# Mutating a minibinder against a Cellulosilyticum phage protein

The target was a phage protein from Cellulosilyticum, possibly a single domain of it: MINELMIGISQALDATFSDVEIHTDQIKQGLVEPCFFIMLLIPSQEQVLGPRFYRENTFDIHYFPKTDNTSEINDVADKLMNTLEYIKFDGGLLRGTKMHSETVAGVLHFFVDYNFHTIKDTITNPYMEQLKVKGKVRNSE

The starting design was an 80-residue minibinder: DLERLVRRAMRAAETDPEEFMRYLRELRRRVQRFSRSVRFAAYIYLYQLEDAYEAGDPRRIRRAARRLLRVVRSERRARR

This is the structural model for those sequences.
């Protein structure tokens, strides 16, 4: 779920911003600007009714600009409002909400929520977890 | 003073590799206490400063250091 959100965000950014590297993990070598870092701030889950849950996910997308020009950051912020409006998720589109941004020490922070309902049942959750455990046992020594 | 520490690291980058790395390690330790709004940017600029030093690229060193100073100044202002 969270990793799929990360992929959806990355794909949207890549489609809009050519030649801007997108990072989701720690970076070890060759970091160049401009670049994006996708950070999950606050994942949450709340039970709505029975097996239904509502997941809230707030992302902070850092943009490290190439230049010190304010116009670069403003242009990127405007583009992000459109680029992240919908991302691919779960075979469809998921709408971004509560979009806002701020610039701190020359770095753009773009905030967006991707929230969705889930259904947990015994067959889906525990069966899939059991299959993963069987795969691990075969690989572990 | 963190600004002074960055400037000392910049001077050491030209003359003393061991001193540069010592200042860089101290800066990394101090950044752990930065507010969440600037801590990640500080880590990124420290990474770039070290990378520029290892590449022997004075322009990239000055650029990374300038951006790191901006973060340090932002952190000081947030504490006031």
């Amino acid at each position: 779920m969270i990793n799929e959100l990360m992929i959806g965000i990355s794909q949207a950014l890549d489609a809009t911003f050519s030649d801007v590297e997108i990072h989701t993990d720690q970076i070890k070598q060759g970091l160049v600007e401009p670049c994006f870092f996708i950070m999950l701030l606050i994942p949450s889950q709340e039970q709505v009714l029975g097996p239904r849950f509502y997941r809230e996910n707030t992302f902070d997308i850092h943009y490290f600009p190439k230049t010190d020009n304010t116009s670069e950051i403003n242009d990127v912020a405007d583009k992000l409002m459109n680029t992240l409006e919908y991302i691919k998720f779960d075979g469809g589109l998921l709408r971004g909400t509560k979009m806002h941004s701020e610039t701190v020490a020359g770095v753009l922070h773009f905030f967006v929520d991707y929230n969705f309902h889930t259904i947990k049942d015994t067959i889906t959750n525990p069966y899939m977890e059991q299959l993963k455990v069987k795969g691990k046992v075969r690989n572990s020594e | 003073d963190l600004e002074r520490l960055v400037r000392r690291a910049m001077r050491a980058a030209e003359t003393d590799p061991e001193e540069f790395m010592r200042y860089l390690r101290e800066l990394r330790r101090r950044v752990q206490r930065f507010s969440r709004s600037v801590r990640f940017a500080a880590y990124i600029y420290l990474y770039q400063l070290e990378d520029a030093y290892e590449a022997g690229d004075p322009r990239r060193i000055r650029r990374a250091a300038r951006r790191l100073l901006r973060v340090v100044r932002s952190e000081r202002r947030a504490r006031r």

The site combined target strands, carrying F37, M39, H62, F64, V107 and H109, with loops that included I27 to E33, P65 to D68, and A105. The binder laid helix 3 over the largely hydrophobic part, while helix 4 presented arginines to target E33 and D68. All structures and outcomes here came from computation, and none was measured experimentally.

## Round 1: F40->W and Y45->R

The calculation strongly disfavored F40->W with Y45->R, both in helix 3. Binder F40 had rested against target F37, M39, H62 and F64, and binder Y45 against target F64 and V107. The mutant could not be placed reliably on the target. Extra bulk at 40 or a charge at 45 might have been responsible, and the starting design remained the running best.

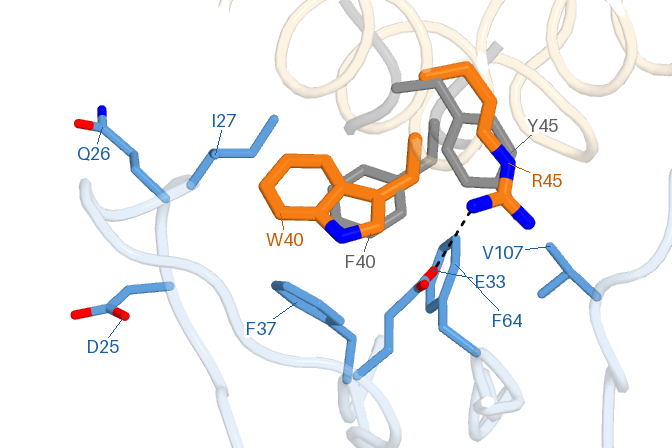
F40->W and Y45->R near target F37, F64 and V107, with old side chains gray, new ones orange and target residues blue. The close-ups each come from a single predicted structure, whose polar contacts are dashed; a bond that most other predictions lack is treated as absent in the text.

## Round 2: A41->P and Y47->Q

A41->P with Y47->Q, also in helix 3, made no real difference and was not kept. Proline extended alanine's contact with target F64 to H62 and V107. Glutamine touched only target I27, giving up tyrosine's other contacts and its hydrogen bonds to the target backbone at K28, Q29 and G30. Those bonds were apparently dispensable, or offset by gains elsewhere.

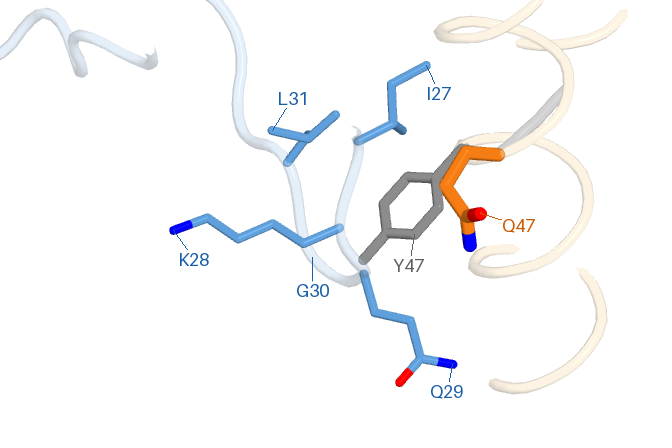
Y47->Q beside the target loop from I27 to L31.

## Round 3: F40->L and Y47->Q

F40->L with Y47->Q was favored, and the pair entered the running best. Leucine kept phenylalanine's partners and added target I27, while glutamine lay against target I27 and Q29. Binder Q48 and D51 gained hydrogen bonds to the target backbone at L31 and G30, although binder V71 left target A105. Smaller side chains may have let helix 3 settle against the loop, but neither mutation was tested alone.

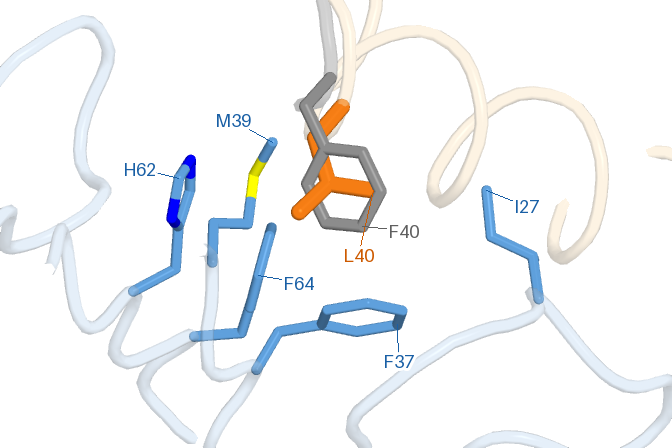
F40->L among target I27, F37, M39, H62 and F64.

## Round 4: L40->V and Y45->F

L40->V with Y45->F was strongly disfavored and was discarded. The shorter valine still reached target F37 and H62 but lost I27, M39 and F64. Phenylalanine retained tyrosine's contacts with target F64 and V107. Valine may have underfilled its hydrophobic patch, though this round could not apportion the blame.

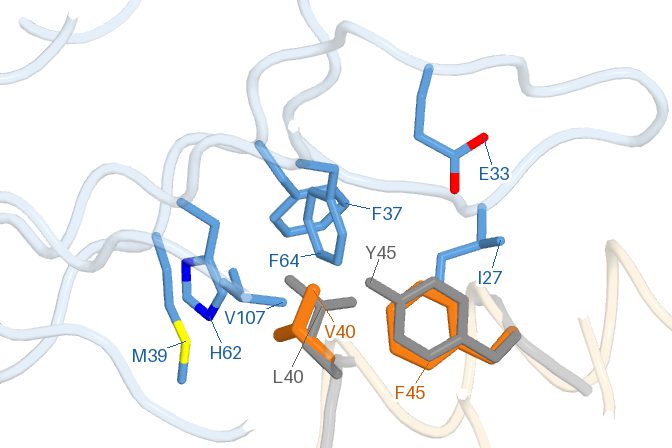
L40->V and Y45->F with target I27, F37, M39, H62, F64 and V107.

## Round 5: S37->P

The calculation was indifferent to S37->P, in the binder loop before helix 3, so serine stayed. Both residues hydrogen-bonded to target H109 through their backbone, which probably explains why the side chain mattered little.

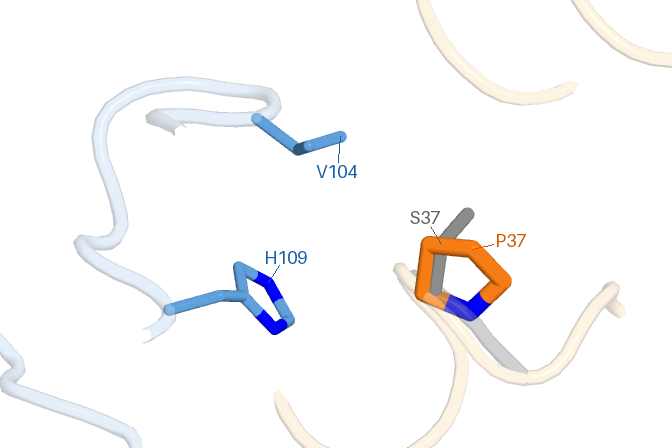
S37->P near target V104 and H109.

## Round 6: R63->H

R63->H, in helix 4, was favored by the calculation and carried forward. Arginine had formed a salt bridge with target E33 and a hydrogen bond to the target backbone at K66, whereas histidine simply hydrogen-bonded to E33. The contacts alone did not explain the gain. Perhaps a compact, less flexible partner suited an acid that binder R67 also engaged.

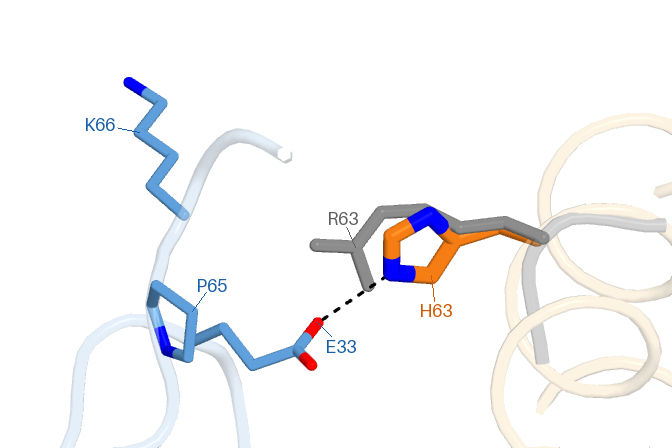
R63->H beside target E33, P65 and K66.

## Round 7: R66->Q

The calculation disfavored R66->Q, one turn along helix 4, and arginine was retained. Its salt bridge to target D68 vanished, and the neutral glutamine found no lasting partner. Binder Y45 also lost target V107, and binder R67 lost hydrogen bonds to the target backbone at P65 and T67. The charge pair plausibly helped hold the helix in place.

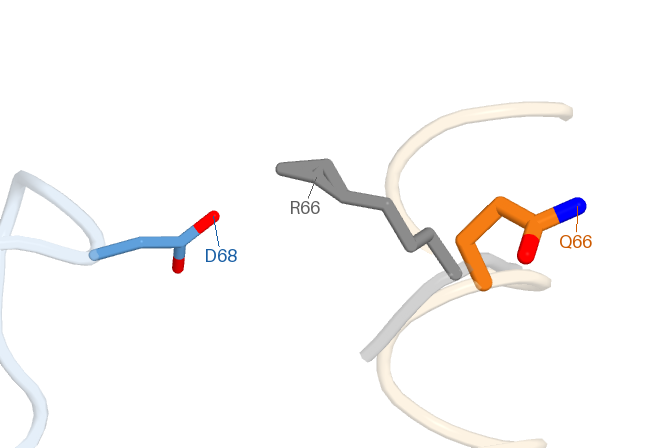
R66->Q opposite target D68.

## Round 8: Y45->F

On its own, Y45->F was strongly disfavored and was dropped. The ring still met target F64 and V107, but binder H63 lost its hydrogen bond to target E33, and binder R67 lost those to the target backbone at K66 and T67. Tyrosine's hydroxyl had shown no hydrogen bond to the target, so its role was unclear; it may have supported the neighboring polar network. This mutation could have accounted for round 4, leaving valine's effect unresolved.

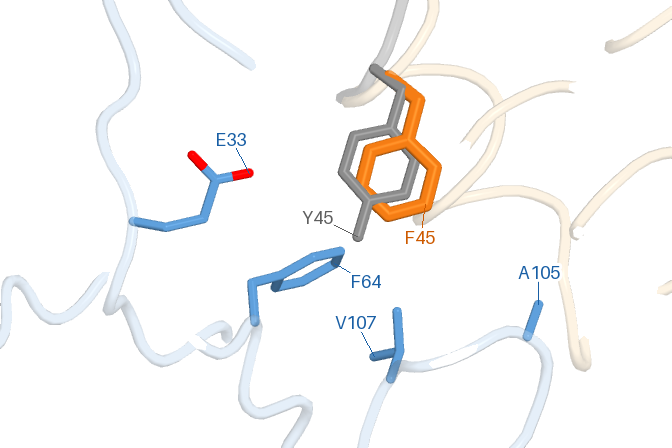
Y45->F with target E33, F64, A105 and V107.

## Round 9: H63->Y

H63->Y was disfavored, so histidine stayed. The hydrogen bond to target E33 disappeared, and tyrosine made no persistent contact in its place. The salt bridge from binder R66 to target D68 was also lost. Since histidine outperformed both arginine and tyrosine, this position seemed to suit a shorter polar side chain.

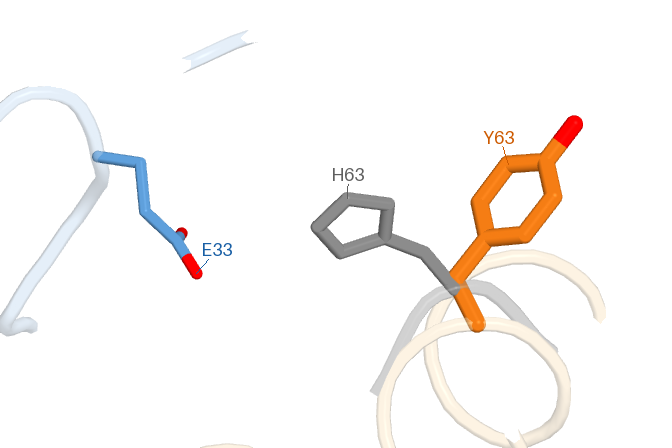
H63->Y next to target E33.

## Round 10: Q48->L

The calculation favored Q48->L, in helix 3, and it joined the running best. Glutamine's hydrogen bond to the target backbone at L31 gave way to leucine's contacts with L31 and E33. Binder Q47 also gained contact with target K28, and binder E54 a hydrogen bond to target Q29. Covering nonpolar surface was probably worth more here than a bond for which water could compete.

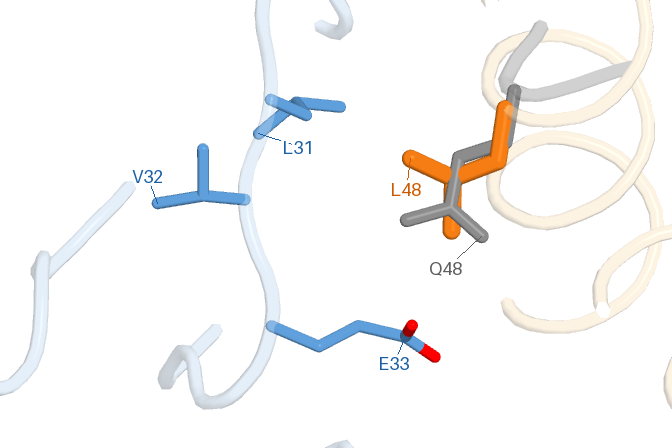
Q48->L beside target L31, V32 and E33.

## Round 11: S37->P and A41->P

Combining S37->P and A41->P was neither favored nor disfavored, and neither was adopted. Binder P37 preserved the backbone hydrogen bond to target H109, and binder P41 again added target H62 and V107. Binder E54 lost its bond to target Q29, so any gain may have been canceled.

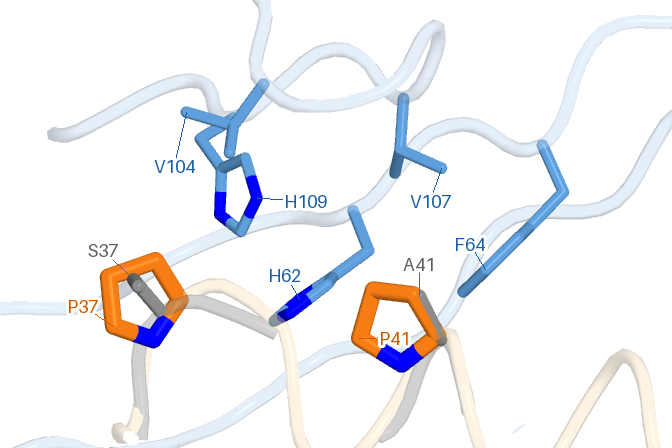
S37->P and A41->P near target H62, F64, V107 and H109.

## Round 12: A41->P and R73->E

A41->P with R73->E left the outcome essentially unchanged, and the running best stood. Proline made the same added contacts, while binder L40 lost target F64. Position 73, in helix 4, had no stable target contact with either charge, which likely made the reversal harmless.

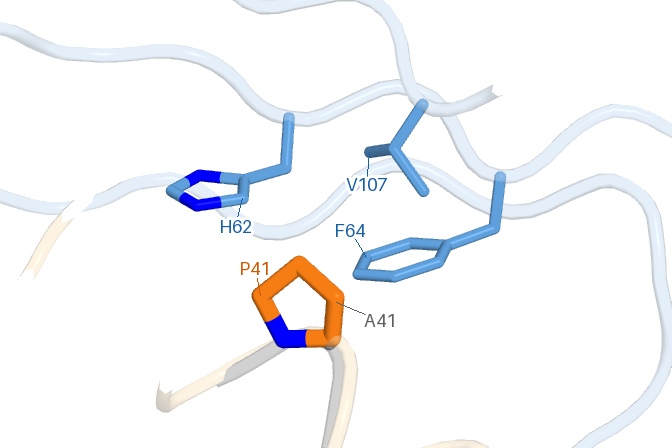
A41->P with target H62, F64 and V107.

## Round 13: A41->L and L48->R

A41->L with L48->R was strongly disfavored and was set aside. Alanine had touched target F64, and leucine target L31 and E33, but the mutant yielded no trustworthy binding arrangement. A larger residue at 41 may have crowded the strands, or arginine at 48 may have suited the nonpolar contact poorly. The two effects could not be separated.

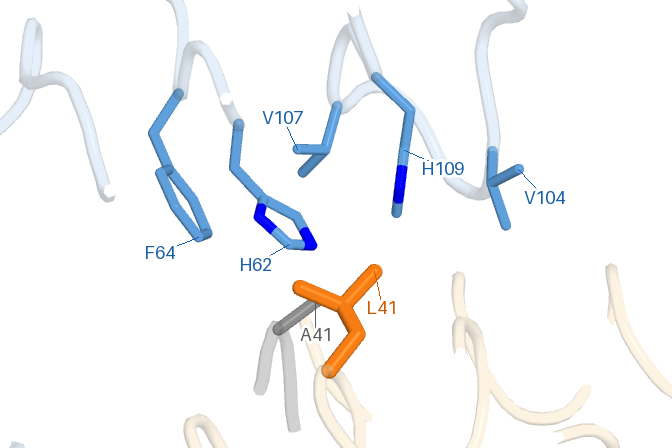
A41->L near target H62, F64, V104, V107 and H109.

## Round 14: E75->Y

E75->Y, in helix 4, had no appreciable effect and was not kept. Neither side chain engaged the target, consistent with a position outside the interface. The bond from binder E54 to target Q29 disappeared without evident cost.

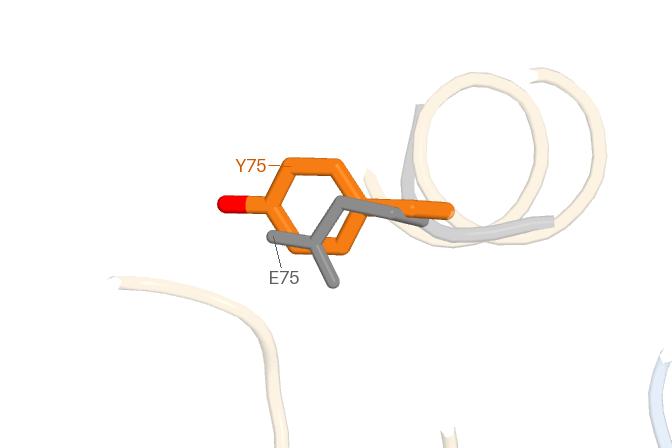
E75->Y, with no target residue close enough to be drawn.

## Round 15: Y43->F

The calculation treated Y43->F, in helix 3, as roughly equivalent to the running best, which kept its tyrosine. Both rings leaned on target I27. Unlike the hydroxyl at binder position 45, this one appeared expendable.

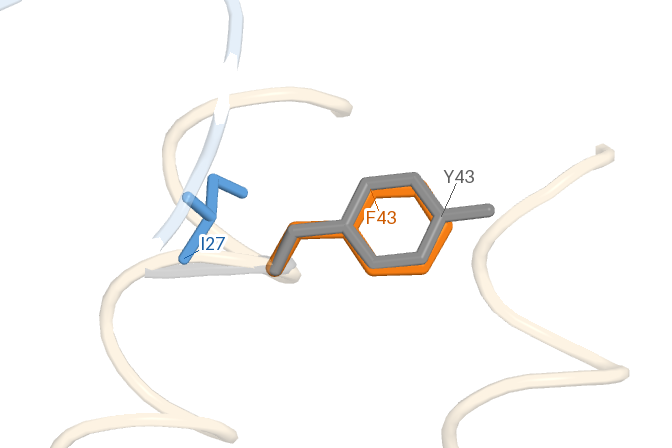
Y43->F against target I27.

## Round 16: A41->P

Alone, A41->P was neutral in the calculation, and alanine remained. Proline added target H62 and V107, while binder L40 again lost target F64. The contacts seemed to be redistributed without improving the overall fit.

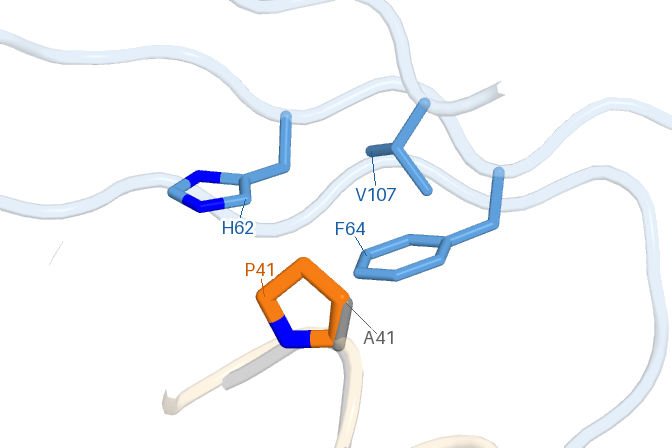
A41->P beside target H62, F64 and V107.

## The resulting design

The best design overall came from round 10 and carried F40->L, Y47->Q, Q48->L and R63->H. It was strongly favored over the start, and its interface was predicted with confidence.

Its sequence was: DLERLVRRAMRAAETDPEEFMRYLRELRRRVQRFSRSVRLAAYIYLQLLEDAYEAGDPRRIRHAARRLLRVVRSERRARR

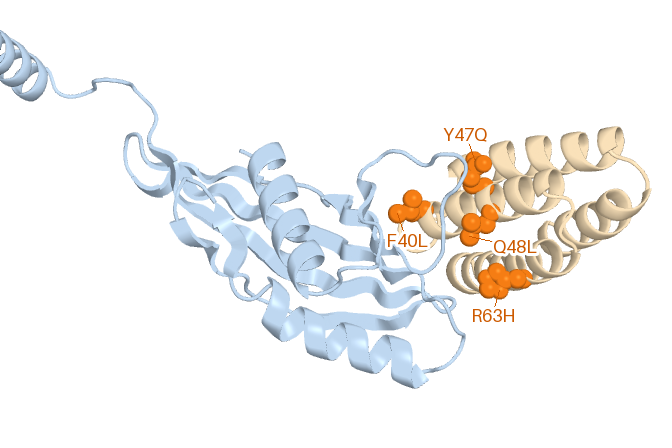
The final complex, with the target pale blue, the binder pale orange and side chains that differ from the start as orange spheres.

## What this target wants from a binder

The predictions favored a hydrophobic face on helix 3, with binder L40 and I44 covering the patch around target I27, F37 and F64, and binder L48 against target L31. Leucine at 40 and glutamine at 47 were favored as a pair. Binder position 45 needed tyrosine rather than phenylalanine, whereas 43 accepted either, and 41 accepted alanine or proline.

On helix 4, the predictions favored polar partners for the target's acids: histidine at 63 for target E33, and arginine at 66 for target D68. Binder R67 and R70 also formed salt bridges there but were never varied. The substitutions tried at binder positions 37, 73 and 75 offered little.

The predictions argued against removing the hydroxyl at 45, neutralizing 66 or placing tyrosine at 63. They also warned against tryptophan at 40 with arginine at 45, and leucine at 41 with arginine at 48, each tested only as a pair.